Student: The target is a Rieske domain-containing protein from Hyphomicrobiales: MTELAYHRVASAADLDDGDVREAQVGSTLLAIYRLGEDFYATAGICTHAYARMAEGYVEGEIIECPYHGGAFEIRTGKAVAAPCTHDLKTFPVRVDGDDVLVGLPVGLPA

The starting minibinder is: SSVLAERFIALARRLGEDYARKEAEGGKPPDSDEHKEARRELADIALEMTAADWDEVLAISNASEDPHFKMVILGSFQQAQEELQ

A model of the two together, with the target as the first chain:
């Protein structure tokens, strides 16, 4: 599935530098990040445990899972600290005025 | 079919209860070998689940007010979507 549909998930003005917010589109949970003037999106649940990434801690360009000390690069989703070994999925982000939009594959189950 | 969905739901409820218990104790979620094996079993079941099975499971999750149960299902769904690439 390579075709994307874009969904509004946040107001850009509502996020400050270093903020993370949870969003959900259907059954897809997302974490939305602001780093400076740029916005990023990853899957919303840690790959090691059933933990909400948006409840984690942003330090620089790293998001730390709230539970076992695992961490990921926000821009790429790459796992960078144990016990996390599987990368977080990332999604393309567009900003249109104040709207933060995330591209998700078309045809996801309801 | 519905047999796979039922097995998935039963295991997801058990894992959700473990998470709720650890949270109530002020602890971190389980990271025991037993917990890791249960997560692997969920992933194995998910690999055999059809789109109809997922529709059923996600509908049950959406109707539930149990936050840990919902997180287990949504996390498993997230993982399953990545493996279908």
């Amino acid at each position: 599935m390579t075709e994307l549909a874009y969904h509004r998930v946040a107001s850009a003005a509502d996020l400050d530098d270093g903020d993370v917010r949870e969003a959900q589109v259907g059954s897809t949970l997302l974490a939305i990040y602001r780093l400076g003037e740029d916005f990023y999106a990853t899957a919303g649940i840690c790959t090691h445990a059933y933990a909400r990434m948006a409840e984690g801690y942003v330090e620089g360009e790293i998001i730390e899972c709230p539970y076992h000390g695992g961490a990921f690069e926000i821009r790429t989703g790459k796992a960078v600290a144990a016990p996390c070994t599987h990368d977080l999925k990332t999604f393309p982000v567009r900003v249109d005025g104040d709207d933060v939009l995330v591209g998700l594959p078309v045809g996801l189950p309801a | 079919s519905s047999v796979l969905a039922e097995r998935f739901i039963a295991l997801a409820r058990r894992l959700g209860e473990d998470y709720a218990r650890k949270e109530a104790e002020g602890g971190k979620p389980p990271d025991s070998d037993e917990h890791k094996e249960a997560r692997r079993e969920l992933a194995d079941i998910a690999l055999e689940m059809t789109a109809a099975d997922w529709d059923e499971v996600l509908a049950i999750s959406n109707a539930s007010e149990d936050p840990h149960f919902k997180m287990v299902i949504l996390g498993s769904f997230q993982q399953a979507q990545e493996e279908l690439q």

Tutor: All structures and binding changes here are computed, with no measurement to confirm them.

Student: True or false: editing binder lysine 28 to tryptophan and leucine 74 to threonine weakens binding.

Tutor: True, predicted binding is far weaker, so the start remains the reference, our best design so far. There, Lys28 rests against target Tyr67 and Leu74 against target Ser27. The candidate has no reliable pose, so its contacts are unknown.

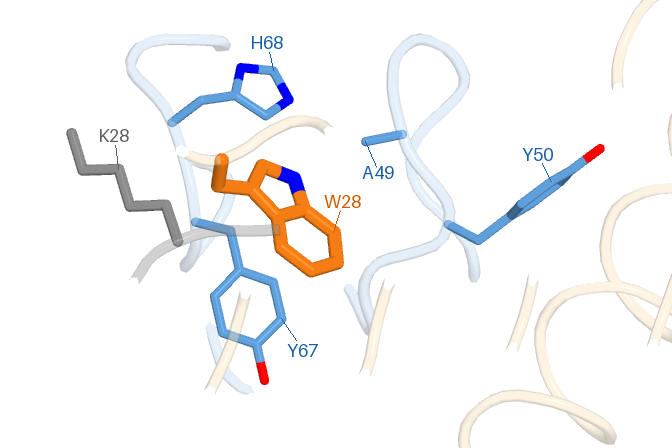
Lysine 28 to tryptophan near target Tyr67 and His68, with the old side chain gray, the new orange and target residues blue. In every panel, a dashed line is a polar contact in that particular model; the description keeps to bonds found in a majority of the models.

Student: Tell me whether tyrosine 19 to isoleucine, valine 72 to tyrosine and glycine 75 to leucine affect binding.

Tutor: They seem to: predicted binding weakens sharply. Tyr19 and Val72 lie against target Tyr50, Tyr19 also hydrogen-bonds to its backbone, and Gly75 grazes it. The new arrangement is uncertain, but extra bulk may crowd that ring.

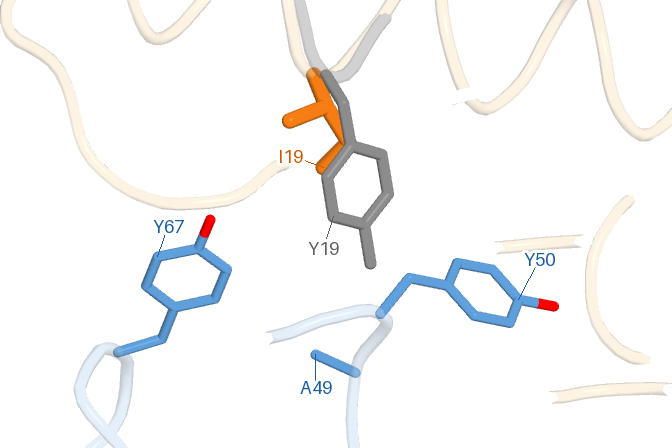
Tyrosine 19 to isoleucine, overlaid on the earlier pose, near target Tyr50 and Tyr67.

Student: Predict how leucine 58 to asparagine, serine 61 to histidine and glutamine 81 to arginine affect complex formation.

Tutor: It is predicted to be favored, and this becomes the reference. Gln81, in helix 4, only brushes the target, whereas the longer Arg81 hydrogen-bonds to target Ser27, Thr28 and the Pro109 backbone. In helix 3, Asn58 trades contact with target Ser27 for a bond to the Ala110 backbone, and His61 skims target Gln24. Hydrogen-bond donors plausibly suit this patch's oxygens, though no edit can take sole credit.

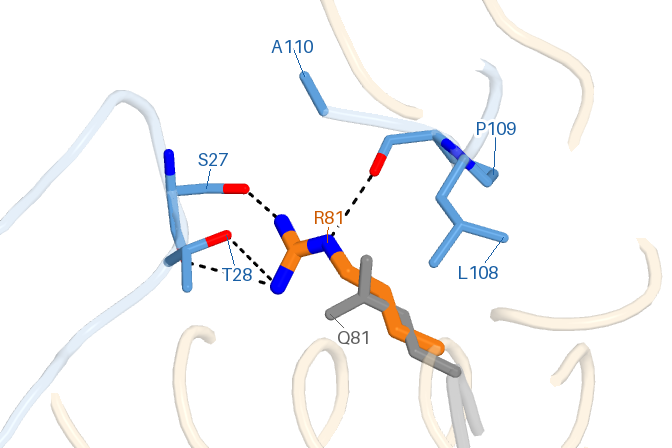
Glutamine 81 to arginine near target Ser27, Thr28 and Pro109.

Student: True or false: leucine 15 to tyrosine, tyrosine 19 to phenylalanine and glutamine 78 to asparagine loosen binding.

Tutor: True, by a wide predicted margin. In the reference, Leu15 and Tyr19 touch target Tyr50, while Gln78 hydrogen-bonds to the target backbone at Gly44 and Ile45. Asparagine may fall short, though no dependable pose shows this.

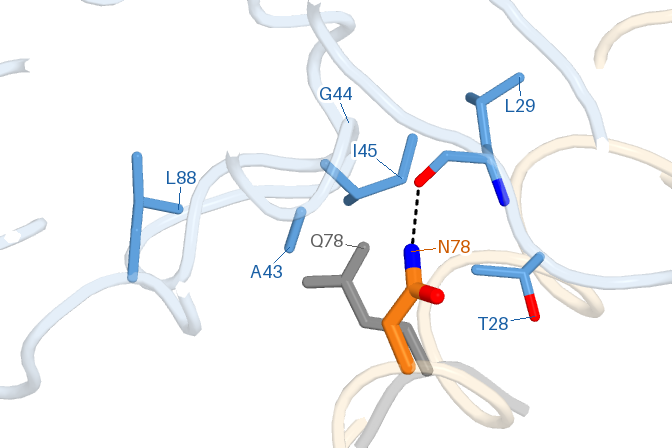
Glutamine 78 to asparagine near target Ala43, Gly44 and Ile45.

Student: Do arginine 39 to glutamine, glycine 75 to asparagine and glutamate 82 to leucine affect binding?

Tutor: Apparently: computed binding drops steeply. Arg39, in helix 2, bonds to the target's His48 backbone and leans on its Tyr50, while Glu82 meets target Lys89. Lost reach and charge, or crowding at position 75, could matter, but the candidate's placement is unresolved.

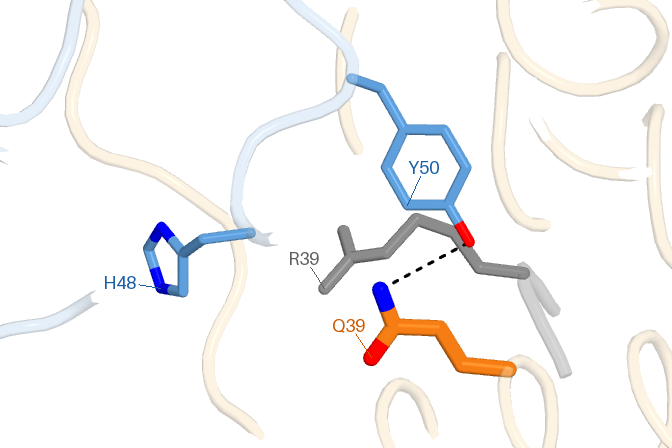
Arginine 39 to glutamine near target His48 and Tyr50.

Student: Predict the outcome of tyrosine 19 to aspartate with phenylalanine 77 to tyrosine.

Tutor: Complex formation is predicted to be strongly disfavored. Asp19 hardly reaches target Tyr50, and a small charged group probably replaces an aromatic ring poorly. Tyr77 keeps target Ser27 and adds Pro109, but binder Trp54 loses target Pro109 and Ala110.

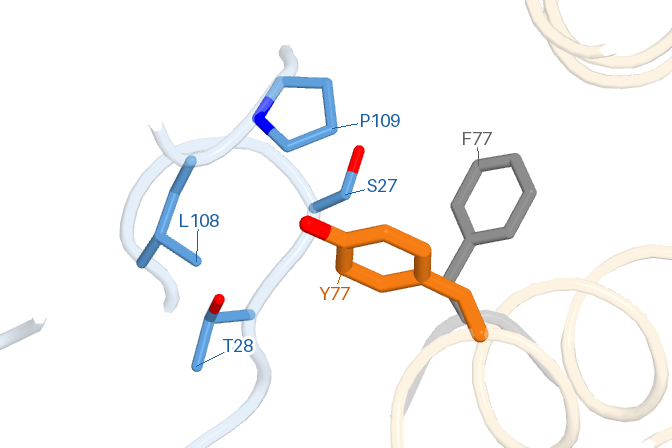
Phenylalanine 77 to tyrosine near target Ser27 and Pro109.

Student: True or false: proline 29 to tyrosine, valine 72 to phenylalanine and serine 76 to glutamine weaken binding.

Tutor: True, modelled binding is much weaker, with no trustworthy pose. In the reference, Pro29 nestles against target Tyr67 and His68, Val72 touches target Tyr50, and Ser76 hydrogen-bonds to it. The three larger replacements may not fit.

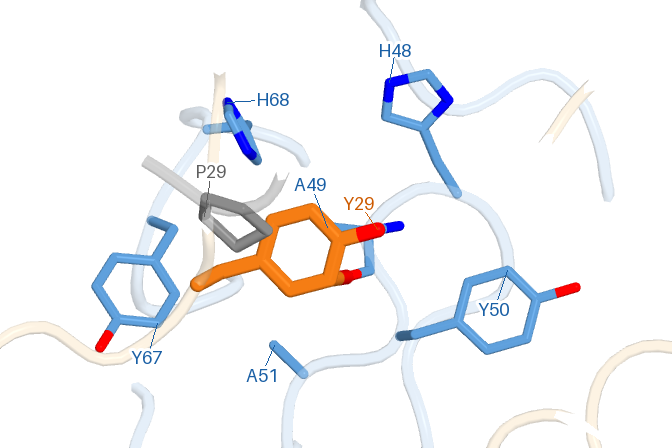
Proline 29 to tyrosine near target Tyr67 and His68.

Student: Tell me whether aspartate 31 to phenylalanine, asparagine 58 to phenylalanine and leucine 74 to isoleucine matter.

Tutor: They seem to: predicted binding falls greatly. Asp31 hydrogen-bonds to target His48, Asn58 bonds to the target's Ala110 backbone, and Leu74 touches target Ser27. The new contacts are unclear, but phenylalanine side chains cannot supply those bonds.

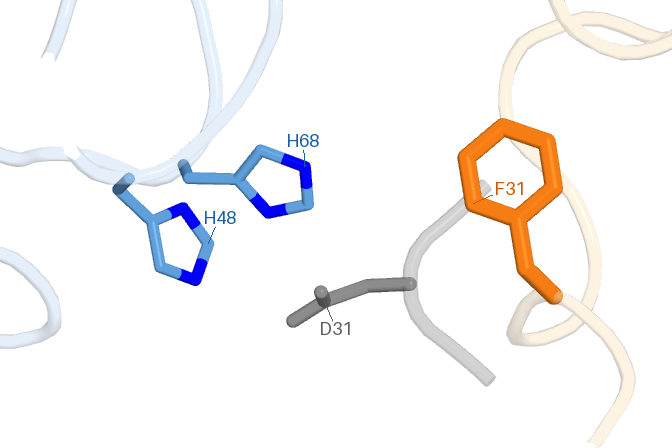
Aspartate 31 to phenylalanine, overlaid on the earlier pose, near target His48 and His68.

Student: What do you predict for arginine 39 to lysine with glutamate 82 to lysine?

Tutor: The complex is predicted to be heavily disfavored, and its geometry is unsettled. Lys39 keeps the charge but lacks the flat guanidinium group that may suit target His48 and Tyr50. Lys82 might repel target Lys89, which Glu82 contacts.

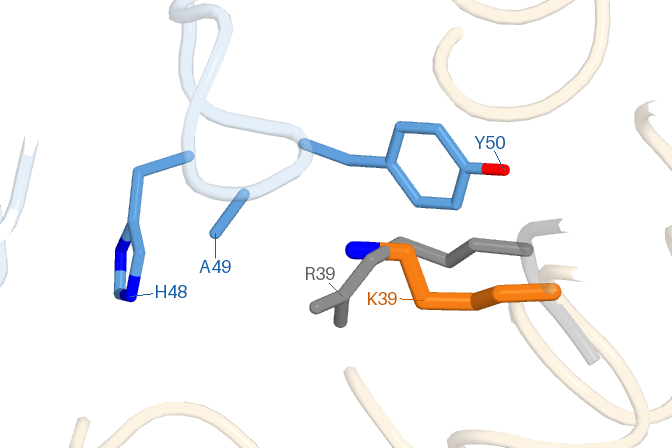
Arginine 39 to lysine, overlaid on the earlier pose, near target His48 and Tyr50.

Student: True or false: aspartate 31 to serine, arginine 39 to asparagine and glutamate 82 to aspartate reduce binding.

Tutor: True, expected binding is far weaker. All three side chains shorten, so they may miss their target partners, His48, Tyr50 and Lys89. No convincing pose is available to check that.

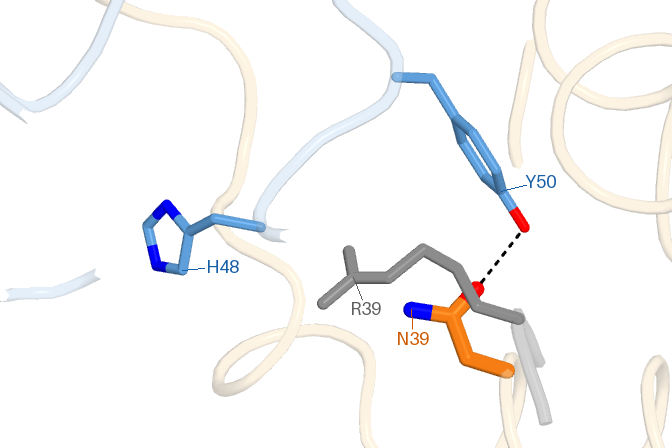
Arginine 39 to asparagine near target His48 and Tyr50.

Student: Do glycine 26 to asparagine and serine 32 to alanine affect binding?

Tutor: They seem to: predicted binding improves, and both join the reference. Ser32 has no steady target contact, but Ala32 sits against target His48 and pairs with it backbone to backbone. Position 26 has no stable contact either way. The loop may seat better, even though binder Asp31, Arg39 and Ser76 lose hydrogen bonds to the target.

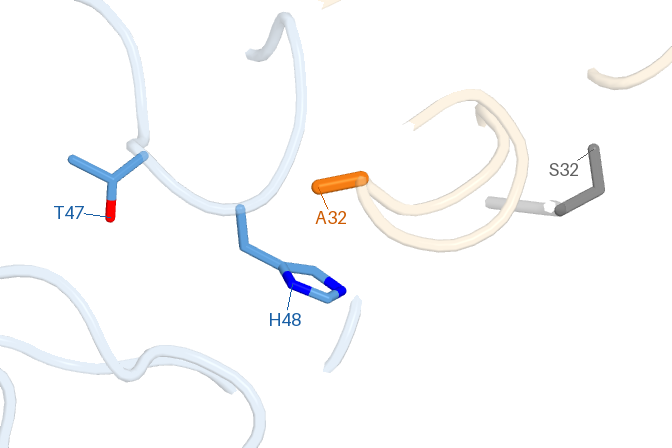
Serine 32 to alanine, with the old binder overlaid on the new pose, near target Thr47 and His48.

Student: Predict the outcome of aspartate 31 to glutamate, serine 76 to aspartate and leucine 84 to glutamate.

Tutor: Association is predicted to be far less favorable. Asp31 touches target His48, Ser76 grazes target Tyr50, and Leu84 covers target Leu108 and Pro109. The candidate cannot be placed confidently, but new charges beside largely nonpolar groups could be costly.

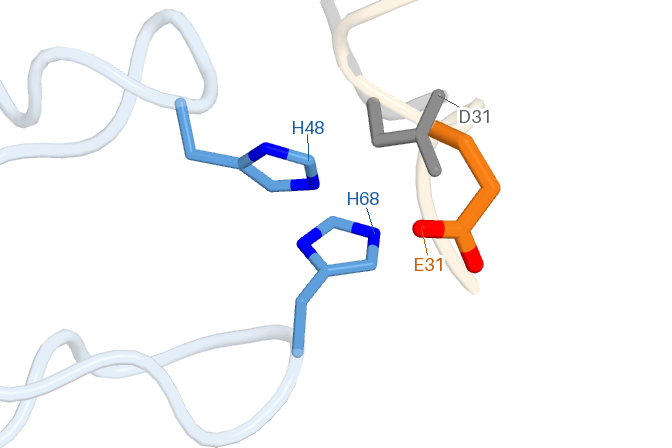
Aspartate 31 to glutamate, overlaid on the earlier pose, near target His48 and His68.

Student: True or false: lysine 28 to phenylalanine, valine 72 to leucine and glycine 75 to tyrosine weaken binding.

Tutor: True, and greatly so in the prediction. Phe28 gives up lysine's contacts with target Tyr67 and His68. Leu72 retains target Tyr50 and Tyr75 presses on target Ile45, but binder Leu15 loses target Tyr50 and binder Pro29 loses target His68. Added bulk may push the surfaces apart.

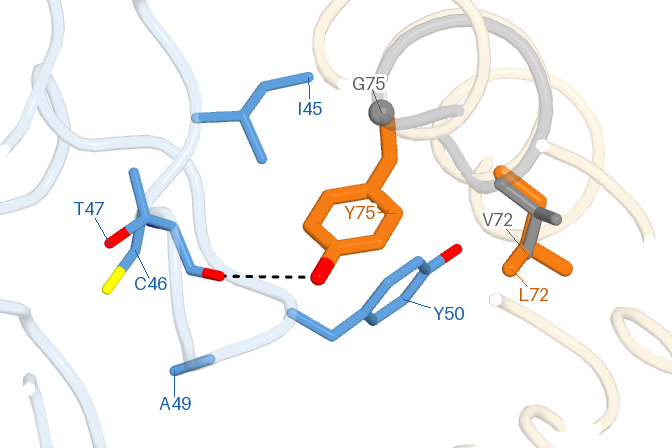
Glycine 75 to tyrosine and valine 72 to leucine near target Ile45 and Tyr50.

Student: Tell me whether proline 30 to threonine, asparagine 58 to alanine and arginine 81 to glutamine change binding.

Tutor: They appear to: computed binding is much poorer. Ala58 loses the bond to the target's Ala110 backbone. Gln81 still bonds to target Thr28, but no longer to Ser27 or Pro109. Position 30 makes only glancing contact either way, so the lost bonds are a plausible cause.

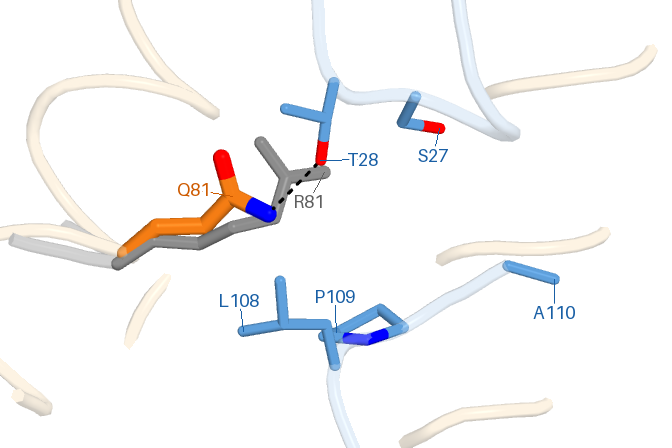
Arginine 81 to glutamine near target Ser27, Thr28 and Pro109.

Student: Predict the effect of binder aspartate 33 to glutamate, alanine 43 to valine and isoleucine 60 to alanine.

Tutor: Complex formation is predicted to be favored, and all three enter the reference. None steadily touches the target before or after, and binder Leu84 loses target Leu108. The contacts do not explain this gain.

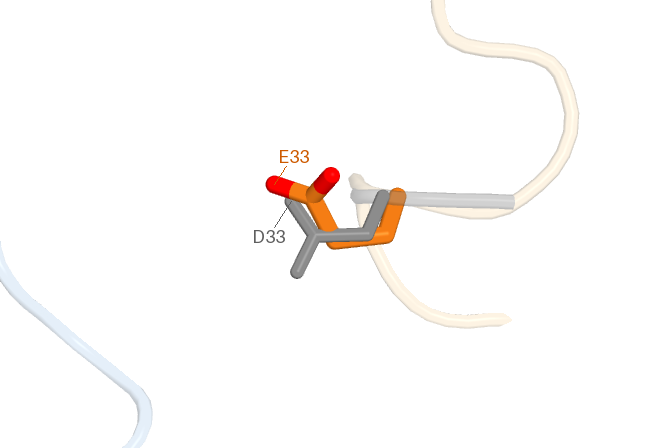
Aspartate 33 to glutamate, with no target residue close enough to draw.

Student: True or false: aspartate 31 to alanine, arginine 39 to threonine and glutamine 78 to tryptophan loosen binding.

Tutor: True, predicted binding is far looser, without a clear pose. Smaller residues may forfeit Asp31's hydrogen bond to target His48, present again in this reference, and Arg39's contact with target Tyr50. Tryptophan may be too large where Gln78 meets target Ala43 and Ile45.

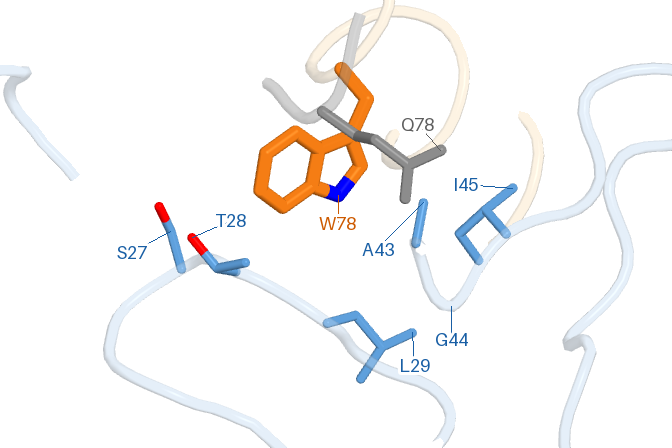
Glutamine 78 to tryptophan near target Ala43, Gly44 and Ile45.

Student: Do arginine 39 to phenylalanine, leucine 74 to isoleucine and glutamate 82 to aspartate affect binding?

Tutor: It seems so: modelled binding weakens severely. Phe39 still touches target Tyr50, Ile74 shifts from target Ser27 to Leu29, and Asp82 scarcely reaches target Lys89. Binder Ala32 also loses its backbone bond with target His48, suggesting that the disturbance spreads to the loop.

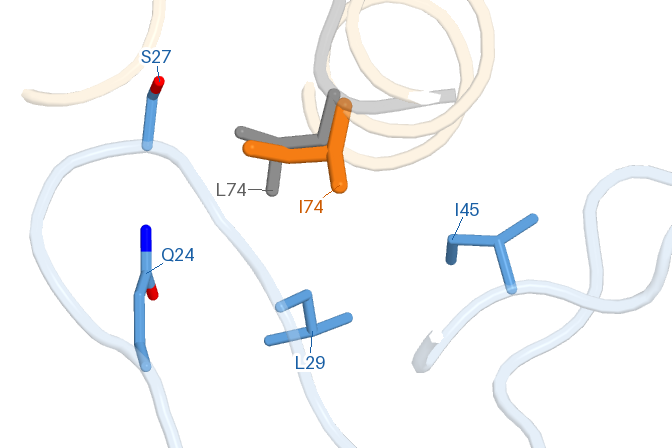
Leucine 74 to isoleucine near target Ser27 and Leu29.

Student: Predict the outcome of glutamate 23 to aspartate, proline 29 to glycine and glutamine 78 to histidine.

Tutor: The complex is predicted to be strongly disfavored. Glu23 only brushes target Tyr67, but Pro29 lies against it and target His68, and Gln78 bonds to the target's Ile45 backbone. Glycine may slacken the loop and histidine may miss that bond, though the new pose is uncertain.

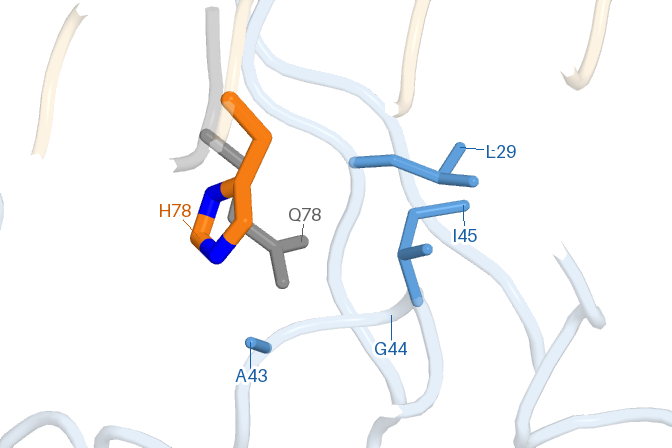
Glutamine 78 to histidine near target Ala43, Gly44 and Ile45.

Student: Which design is best overall?

Tutor: The current reference, predicted to bind far better than the start. It carries Asn26, Ala32, Glu33, Val43, Asn58, Ala60, His61 and Arg81: SSVLAERFIALARRLGEDYARKEAENGKPPDAEEHKEARRELVDIALEMTAADWDEVNAAHNASEDPHFKMVILGSFQQAREELQ

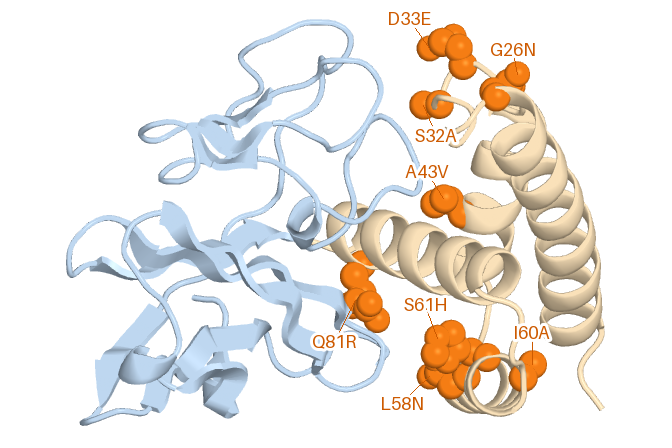
The final complex, with the target pale blue, the binder pale orange and side chains that differ from the start as orange spheres.

Student: What does this target want from a binder?

Tutor: The predictions favor surrounding target Tyr50 with the binder's aromatic Tyr19, nonpolar Leu15, Met71 and Val72, and long Arg39. Against target His48, Tyr67 and His68, they favor a binder loop with long Lys28, rigid Pro29, hydrogen-bonding Asp31 and small Ala32.

They also favor binder donors that reach the target's backbone: Gln78 to Ile45, Asn58 to Ala110, and Arg81 to Ser27 and Pro109. Hydrophobic Trp54 and Leu84 cover target Pro109, and acidic Glu82 meets target Lys89.

They argue against enlarging binder Val72 or Gly75, shortening Arg39, Arg81 or Glu82, replacing Tyr19, Pro29, Asp31 or Gln78, and putting acids against nonpolar patches. Because every candidate combines edits, each preference for a single position remains an inference.